# Side chains at the interface of a minibinder and a C1orf74 homolog

A cysteine, one residue from the end of the target chain, lies on a strand that pairs with the backbone of a 92-residue minibinder. The target is the chromosome 5 C1orf74 homolog from Percomorphaceae. All structures and changes in binding described here are computed, and none has been confirmed by measurement.

Target sequence: MTSTQELFVSAARRFLCACRKSLSVSQSVALAAQVTAVDLGLKPALLYDSNAACTGQLHEYIRSLQSIQLLSESLLTLDLNGNSLIVNVDTVKSNFRHIVQGNSVAVVNICHILEKPIILSPKRKELQSVVEELIRLLGAPEAGEPLYVGDKCEQWNLCTVFGLLLGYPVTYWFDQTESFENCLSMTPLEVISASVTWRPGSTDHRCCLYSFSVPAVLHEETQPTVGQWKLHLQERFDQQHLLQDLSISQSIVTLPSVCL

Starting binder: MSGVTVEPFYSHSGGVQVEYDEEKNTLTIKATGDVVDLKSIKTVEDLEKAMEEVKKNYKGPMVSVRFTFPDDGSEYIVHIEPTKLPIEKVKS

In silico complex, binder last:
């Protein structure tokens, strides 16, 4: 009898070998927990960063698990500027419609010339244009193929777009220049994390689903948006039973550098 | 004597793709498991060469890492990403 864990580990061994190395059992299980969370809609997407496997290999990994009905057909492999993501199409489209219709995401301007970070209008045409284009692309994928955004994304604010795809209620923006400095050096950041436990076999695996930051000076302005995200995550969590022990925690970090 | 160092950093937009070990002064590339020995990096040219090797196989979102040369206090930002951005000098 083959366990769910063994099926994920076997698929990772078969498809996700890069540089003559396969993922360890521990790495394969960690990936499987993230994929399960995306399949259940607890997060709209994950970024694949376990090794140097390409988007095509990740696609075959996902398709193999779909073929045995371990993963739903809602999962799609997406390539964005050379980054491989596993996306739940239904969840991303739902989240993105809420962005267009309301204030489900706070976009924070962190340009290096600012004295402090500031919130941008949620009605910015740049933001709405990117969201609508992604909805369009996700609405017509080629059957059996990864979705490559291609050079369309060269004009996008990628740090903003990654935050949107990962389902963060707060995402960052800065104008595209040759300098990627930001104003967050030594700026207190509230780091908000959400974790669950996955029990695919005899051992528990703690899985961090979200980890995003909010400049502490914008706490009051962002609390309604973060609060809405917390309630939505709790609702989705309560509608399934595969993942257990949801915890949402907060800490403060102040560091010389912030990587986007 | 000592090589380039990395300022402690927080990564916002994704998982940890590049890990810094302050004790060993090494930078580990998660996707390949490759380890960059920062003790051996004495000049910005050394840094550029090391980072070009890292970029060849890098998969993941952009990570911008701030490096400090302790001898003169100069600082540089290197953008580790699938596309090419130049190294930036940010402090003399």
């Amino acid at each position: 009898m083959t366990s769910t864990q063994e099926l994920f580990v076997s698929a990772a061994r078969r498809f996700l070998c890069a540089c003559r190395k396969s993922l360890s059992v521990s790495q394969s299980v960690a990936l499987a927990a993230q994929v399960t969370a995306v399949d259940l809609g607890l997060k709209p997407a994950l970024l694949y960063d376990s090794n140097a496997a390409c988007t095509g290999q990740l696609h075959e990994y996902i398709r193999s698990l779909q073929s045995i009905q371990l993963l739903s057909e809602s999962l799609l492999t997406l390539d964005l500027n050379g980054n491989s993501l596993i996306v739940n199409v239904d969840t991303v489209k739902s989240n993105f419609r809420h962005i267009v219709q309301g204030n489900s995401v706070a976009v924070v301007n962190i340009c290096h010339i600012l004295e402090k970070p500031i919130i941008l209008s949620p009605k910015r045409k740049e933001l709405q244009s990117v969201v609508e284009e992604l909805i369009r692309l996700l609405g017509a994928p080629e059957a059996g193929e990864p979705l490559y955004v291609g050079d369309k994304c060269e004009q996008w604010n990628l740090c903003t777009v990654f935050g949107l795809l990962l389902g963060y209620p707060v995402t960052y923006w800065f104008d595209q220049t040759e300098s990627f400095e930001n104003c967050l050096s030594m700026t207190p950041l509230e780091v908000i994390s959400a974790s669950v436990t996955w029990r695919p076999g005899s051992t528990d695996h703690r899985c961090c689903l979200y980890s995003f930051s909010v400049p502490a000076v914008l706490h009051e302005e962002t609390q309604p948006t973060v609060g809405q995200w917390k309630l939505h995550l709790q609702e989705r969590f309560d509608q399934q039973h595969l993942l257990q022990d949801l915890s949402i925690s907060q800490s403060i970090v102040t560091l010389p550098s912030v990587c986007l | 004597m000592s090589g380039v160092t990395v300022e402690p950093f927080y990564s916002h937009s994704g998982g940890v793709q590049v890990e810094y070990d302050e004790e060993k002064n090494t930078l580990t590339i998660k996707a390949t498991g490759d380890v960059v020995d920062l003790k051996s990096i004495k000049t910005v040219e050394d840094l550029e060469k090391a980072m070009e090797e890292v970029k060849k196989n890098y998969k993941g979102p952009m990570v911008s890492v701030r490096f400090t040369f302790p001898d003169d206090g100069s600082e540089y930002i290197v953008h580790i990403e699938p596309t090419k951005l130049p190294i930036e000098k940010v402090k003399s």

Each trial makes one or more mutations in the current lead, the best binder so far, and is compared with it. The starting binder is the first lead.

## The paired strand and its surroundings

Trial 1. Binder loop residue P8 rests against target P256 and forms a backbone hydrogen bond with target S257. Is P to S at position 8 likely to improve, impair or maintain binding?

Prediction: It likely impairs binding. The variant has no reliable modelled placement on the target. Serine keeps the backbone carbonyl, so the loss may lie in proline's ring, which supplies nonpolar contact and stiffens the approach to the first strand.

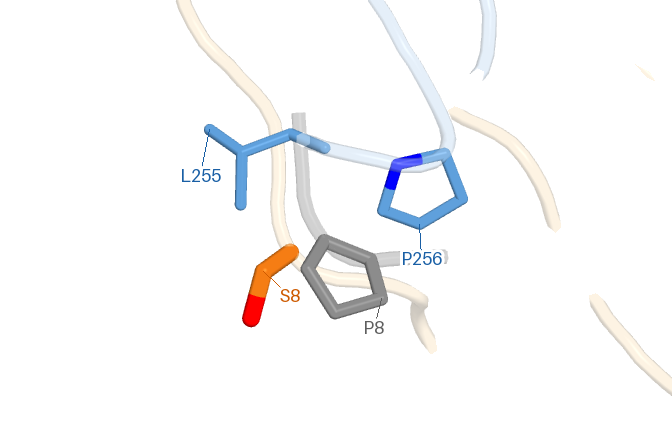
P to S at position 8 near target L255 and P256, with the old side chain gray, the new one orange and target residues blue. Each close-up shows one of several predicted models, with close polar atoms joined by dashes; the text counts only contacts that most of the models share.

Trial 2. On the binder's first strand, Y10 lies against target L189, V191, S213 and V253 and pairs with the backbone of target S257 and C259. Its neighbor S11 only grazes that cysteine. Is the binder improved by Y to F at position 10 with S to D at position 11?

Prediction: It appears not; computed binding worsens, and the bound arrangement is uncertain. Removing tyrosine's hydroxyl could be costly, as could adding aspartate, a poor strand former. The trial cannot separate the two.

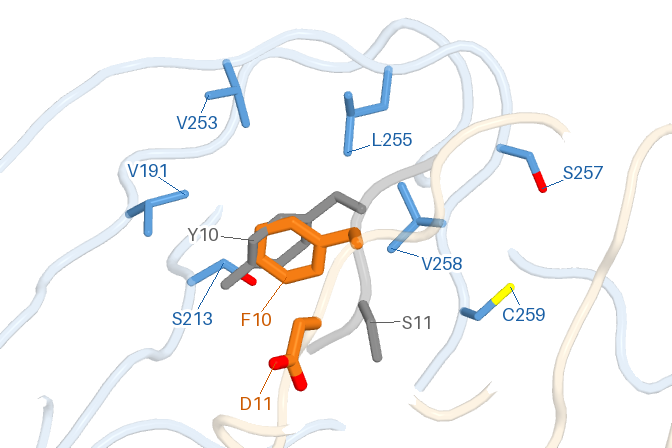
Y to F at position 10 and S to D at position 11, with target V191, S213, V253, S257 and C259.

Trial 3. P82, in a binder loop, lightly touches target N81. Does P to L at position 82 represent an improvement in binding?

Prediction: No; modelled binding is about the same. Leucine settles against target G82, while binder A31 loses contact with target N51. The gain and loss may offset each other, and the mutation is not kept.

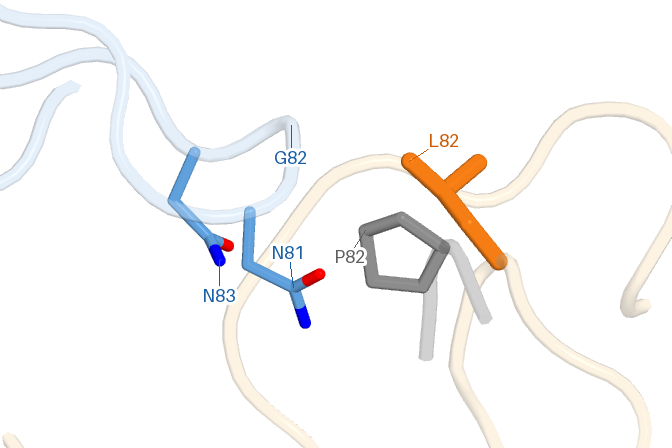
P to L at position 82 beside target N81, G82 and N83.

Trial 4. Binder F9, on the first strand, covers target S257 and C259, and binder loop residue K30 forms a salt bridge with target D49. Where does F to S at position 9 with K to Y at position 30 belong: stronger binder, weaker binder or no change?

Prediction: A weaker binder is expected. No dependable complex emerges. One mutation removes an aromatic surface and the other a complementary charge, so either could be responsible.

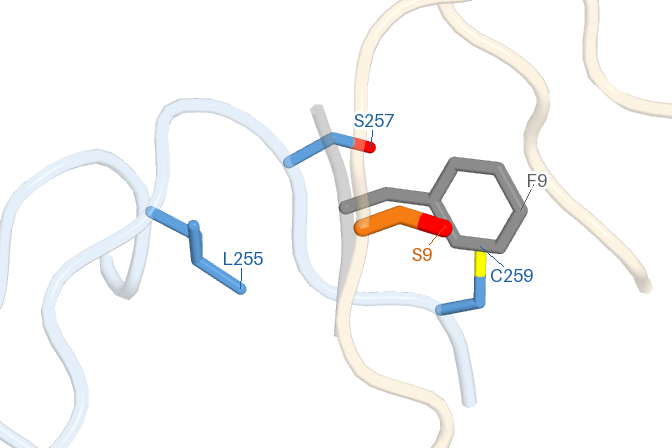
F to S at position 9 with target L255, S257 and C259.

Trial 5. Binder Y10 occupies the largely nonpolar patch around target V191. Binder loop residue H12 contacts target Y172, F212 and S213, hydrogen bonding to that serine and to the backbone of target C259. Would Y to R at position 10 with H to N at position 12 improve, impair or maintain binding?

Prediction: The pair likely impairs it. The new contacts cannot be assigned with confidence. Arginine's charge plausibly suits the patch poorly, and asparagine lacks histidine's ring, but neither mutation is tested alone.

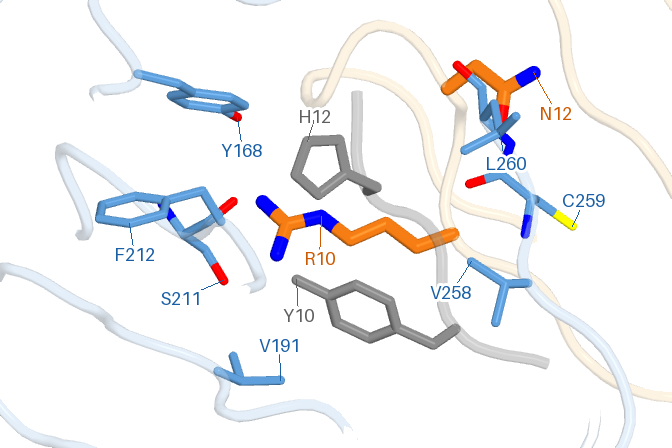
Y to R at position 10 and H to N at position 12, laid onto the current lead's pose near target V191, F212 and C259.

Trial 6. Binder P8 meets target P256 and S257, while the ring of binder Y10 meets target L189, V191, S213 and V253. Is the binder improved by P to S at position 8 with Y to F at position 10?

Prediction: It appears not; predicted binding falls, with no settled position on the target. The serine is already unfavorable alone, so this says little about phenylalanine itself.

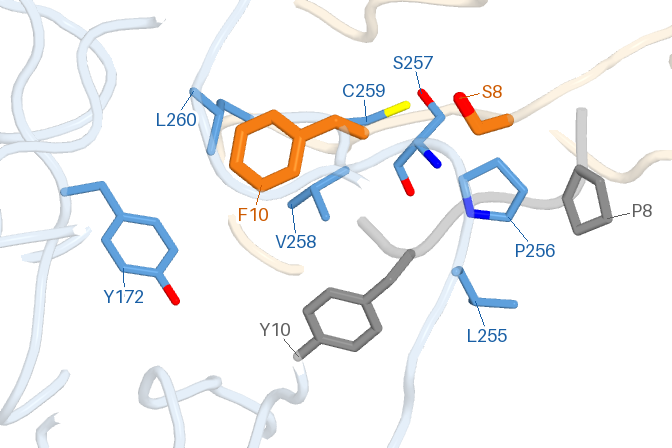
P to S at position 8 and Y to F at position 10, overlaid on the current lead's pose beside target P256, S257 and C259.

## Flanking loops and the strand edge

Trial 7. Binder loop residue T83 makes only glancing contact with target N81. Does T to R at position 83 give better binding?

Prediction: No; computed binding is neither clearly better nor worse. Arginine reaches target N81, E154, L158, Q176 and F180 but merely brushes them. Extra reach without a firm interaction seems to add little, and threonine stays.

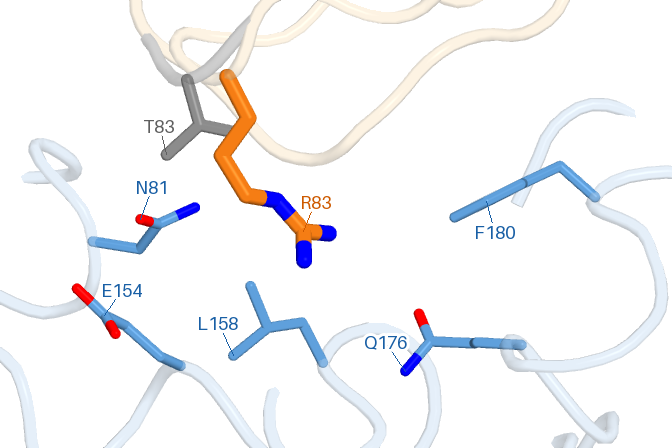
T to R at position 83 among target N81, E154, L158, Q176 and F180.

Trial 8. The ring of binder F9 lies over target S257 and C259. Does Y in its place, the mutation F to Y at position 9, sort as a stronger binder, a weaker binder or no change?

Prediction: A weaker binder is predicted, and its placement is unreliable. Only a hydroxyl has been added, which suggests that this position tolerates extra polarity or length poorly. The serine in trial 4 is consistent with a preference for a nonpolar ring.

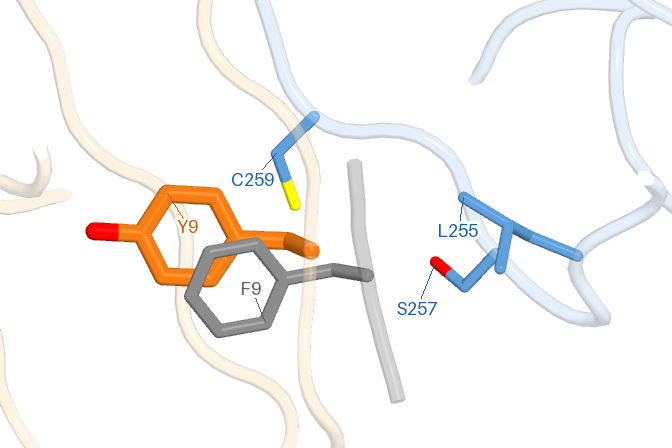
F to Y at position 9 near target L255, S257 and C259.

Trial 9. In the binder's loops, E7 leans on target P256 and K59 hydrogen bonds to target S84. Should E to I at position 7 with K to H at position 59 improve, impair or maintain binding?

Prediction: They likely impair it. The modelled complex is too uncertain to interpret. Histidine may fall short of lysine's partner, or branched isoleucine may fit the loop poorly.

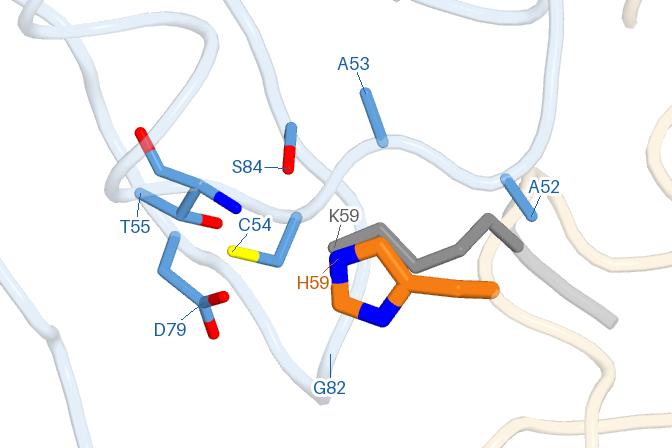
K to H at position 59 with target A52, A53, G82 and S84.

Trial 10. Binder P8 sits against target P256, and E88, on the binder's seventh strand, skims target S179 and F180. Is the binder improved by P to I at position 8 with E to D at position 88?

Prediction: It appears not; binding is expected to worsen. No trustworthy pose results. Isoleucine is nonpolar, hinting that proline's shape matters beyond its hydrophobicity, although the shorter acid at 88 may contribute.

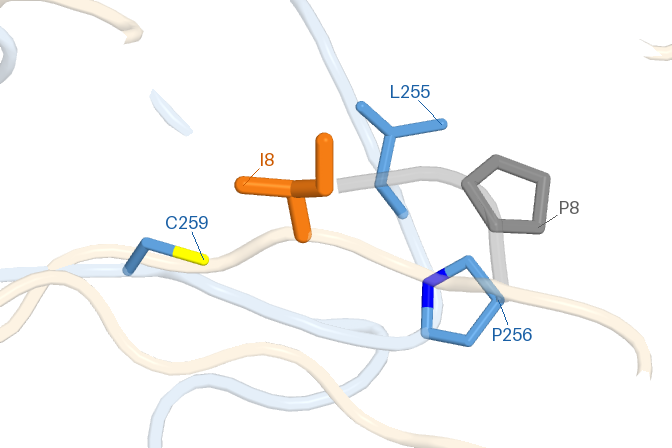
P to I at position 8, superimposed on the current lead's pose near target L255, P256 and C259.

Trial 11. Binder K30 pairs with the charge of target D49, while binder E88 just reaches target S179 and F180. Does K to D at position 30 with E to K at position 88 represent an improvement?

Prediction: No, a predicted regression, with the binding geometry unresolved. Aspartate could repel target D49, but two charges are reversed together and neither can be singled out.

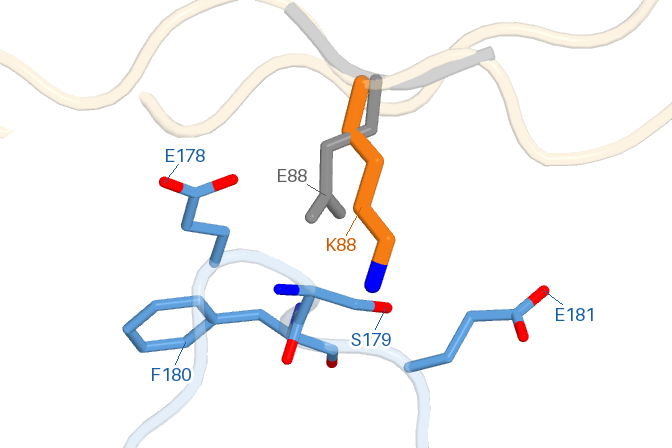
E to K at position 88, laid onto the current lead's pose beside target E178, S179, F180 and E181.

Trial 12. Binder P8 contacts target P256 and S257, and binder K59 donates a hydrogen bond to target S84. Which bin fits P to F at position 8 with K to V at position 59: stronger, weaker or unchanged?

Prediction: Weaker, as computed, and without a convincing pose. Valine cannot make lysine's side-chain hydrogen bond, and phenylalanine releases proline's backbone constraint; either may matter. The starting binder remains the current lead.

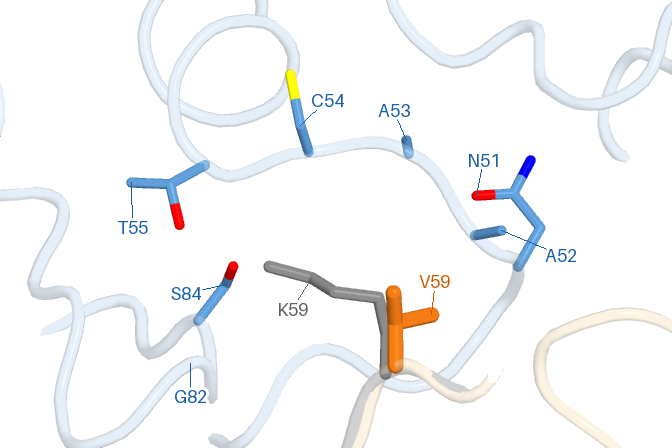
K to V at position 59, overlaid on the current lead's pose near target A52, A53, G82 and S84.

## Around the target's terminal leucine and nearby helix

Trial 13. S64, on the binder's fifth strand, has only marginal contact with target C259. Will S to Q at position 64 improve, impair or maintain binding?

Prediction: It likely improves binding by a large margin, and the variant becomes the current lead. Glutamine hydrogen bonds to the backbone of target L260, probably because its longer side chain spans a gap that serine cannot. Binder M62 shifts from target F180 to the helical residues L158 and C159. Binder I77 gains contact with target F180, while binder L85 loses it. This repacking may add to the benefit.

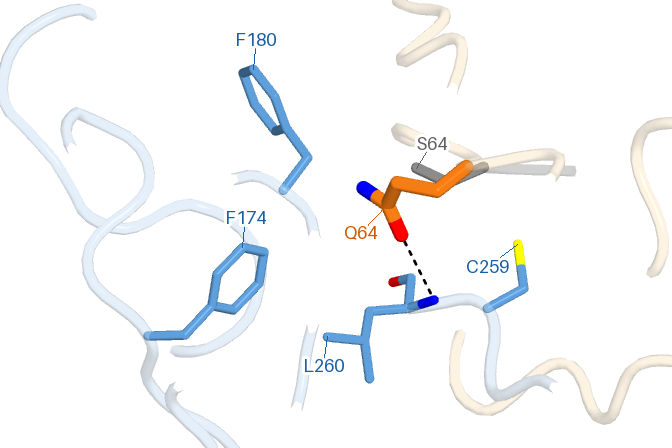
S to Q at position 64 with target F174, F180, C259 and L260.

Trial 14. Binder loop residue T32 has no consistent contact with the target. Is the binder improved by T to M at position 32?

Prediction: It appears not; modelled binding worsens, so threonine stays. Methionine only grazes target A52. Elsewhere, binder M62 loses contact with target C159, and binder T83 loses a hydrogen bond to target N81. A small shift of the whole binder could explain this, but the local contacts do not.

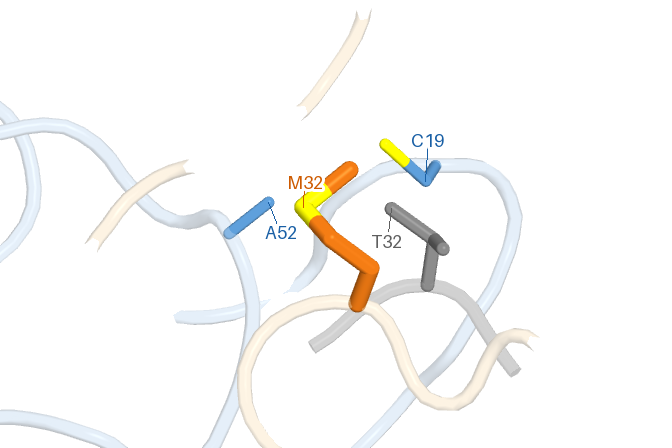
T to M at position 32 near target C19 and A52.

Trial 15. In the current lead, loop residue S13 lightly touches target L166, Y168, C259 and L260, and P86, on the binder's seventh strand, rests on target F180. Does S to F at position 13 with P to V at position 86 represent an improvement?

Prediction: Yes, a predicted improvement, and both mutations join the current lead. Binder F13 nestles among target C159, F162, L166, Y168 and L260, while V86 keeps proline's contact with target F180. Binder H12 gains contact with target Y168 but loses its hydrogen bond to the backbone of target S213. Filling a hydrophobic pocket with a ring is a plausible explanation, though neither mutation is tested separately.

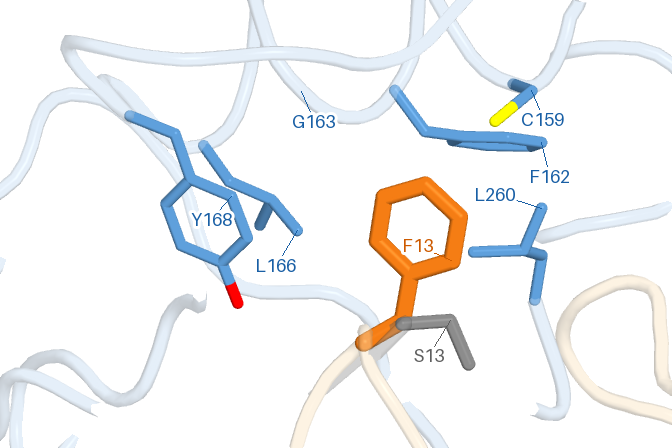
S to F at position 13 among target C159, F162, L166, Y168 and L260.

Trial 16. I77, on the binder's sixth strand, lies against target F180 and E181. Does I to L at position 77 give a stronger binder, a weaker binder or no change?

Prediction: A weaker binder is expected, and isoleucine stays. Leucine touches the same residues, but binder Q64 moves its hydrogen bond from the backbone of target L260 to that of target F180. Binder K59 gains a hydrogen bond to the backbone of target A53, and binder P61 meets target F162, apparently without compensating. Isoleucine's branching near the backbone may steady the strand and help orient Q64.

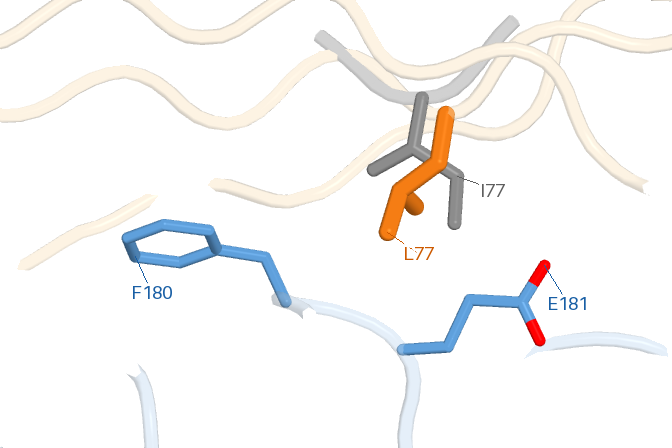
I to L at position 77 beside target F180 and E181.

## The whole interface

The best design carries S to F at position 13, S to Q at position 64 and P to V at position 86. It is predicted to bind far better than the start, with a confidently modelled interface.

Final binder: MSGVTVEPFYSHFGGVQVEYDEEKNTLTIKATGDVVDLKSIKTVEDLEKAMEEVKKNYKGPMVQVRFTFPDDGSEYIVHIEPTKLVIEKVKS

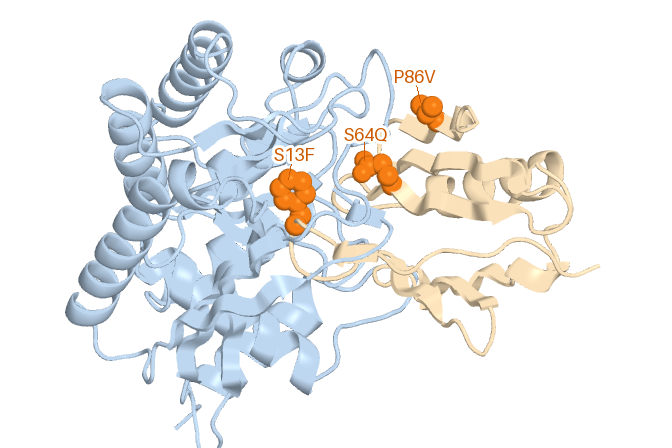
The final complex, with the target pale blue, the binder pale orange and side chains that differ from the start as orange spheres.

The predictions favor a binder that pairs its backbone with target S257 and C259, presenting proline at 8, phenylalanine at 9, tyrosine at 10 and a hydrogen-bonding histidine at 12. The clearest single gain comes from a long polar side chain, glutamine, at 64, reaching the backbone of target L260. Phenylalanine at 13 and valine at 86 are favored as a pair. In the final model, binder F13 and M62 cover the target's nonpolar helix face, binder I77, H79 and V86 gather around target F180, and binder R66 forms a salt bridge with target E181.

The predictions disfavor serine at 8, tyrosine at 9, methionine at 32 and leucine at 77, so even conservative mutations deserve caution. Evidence against the mutations at 7, 10, 11, 12, 30, 59 and 88 comes only from pairs. Larger side chains at 82 and 83 make little computed difference: added size appears most useful where it completes a hydrogen bond or fills a nonpolar pocket.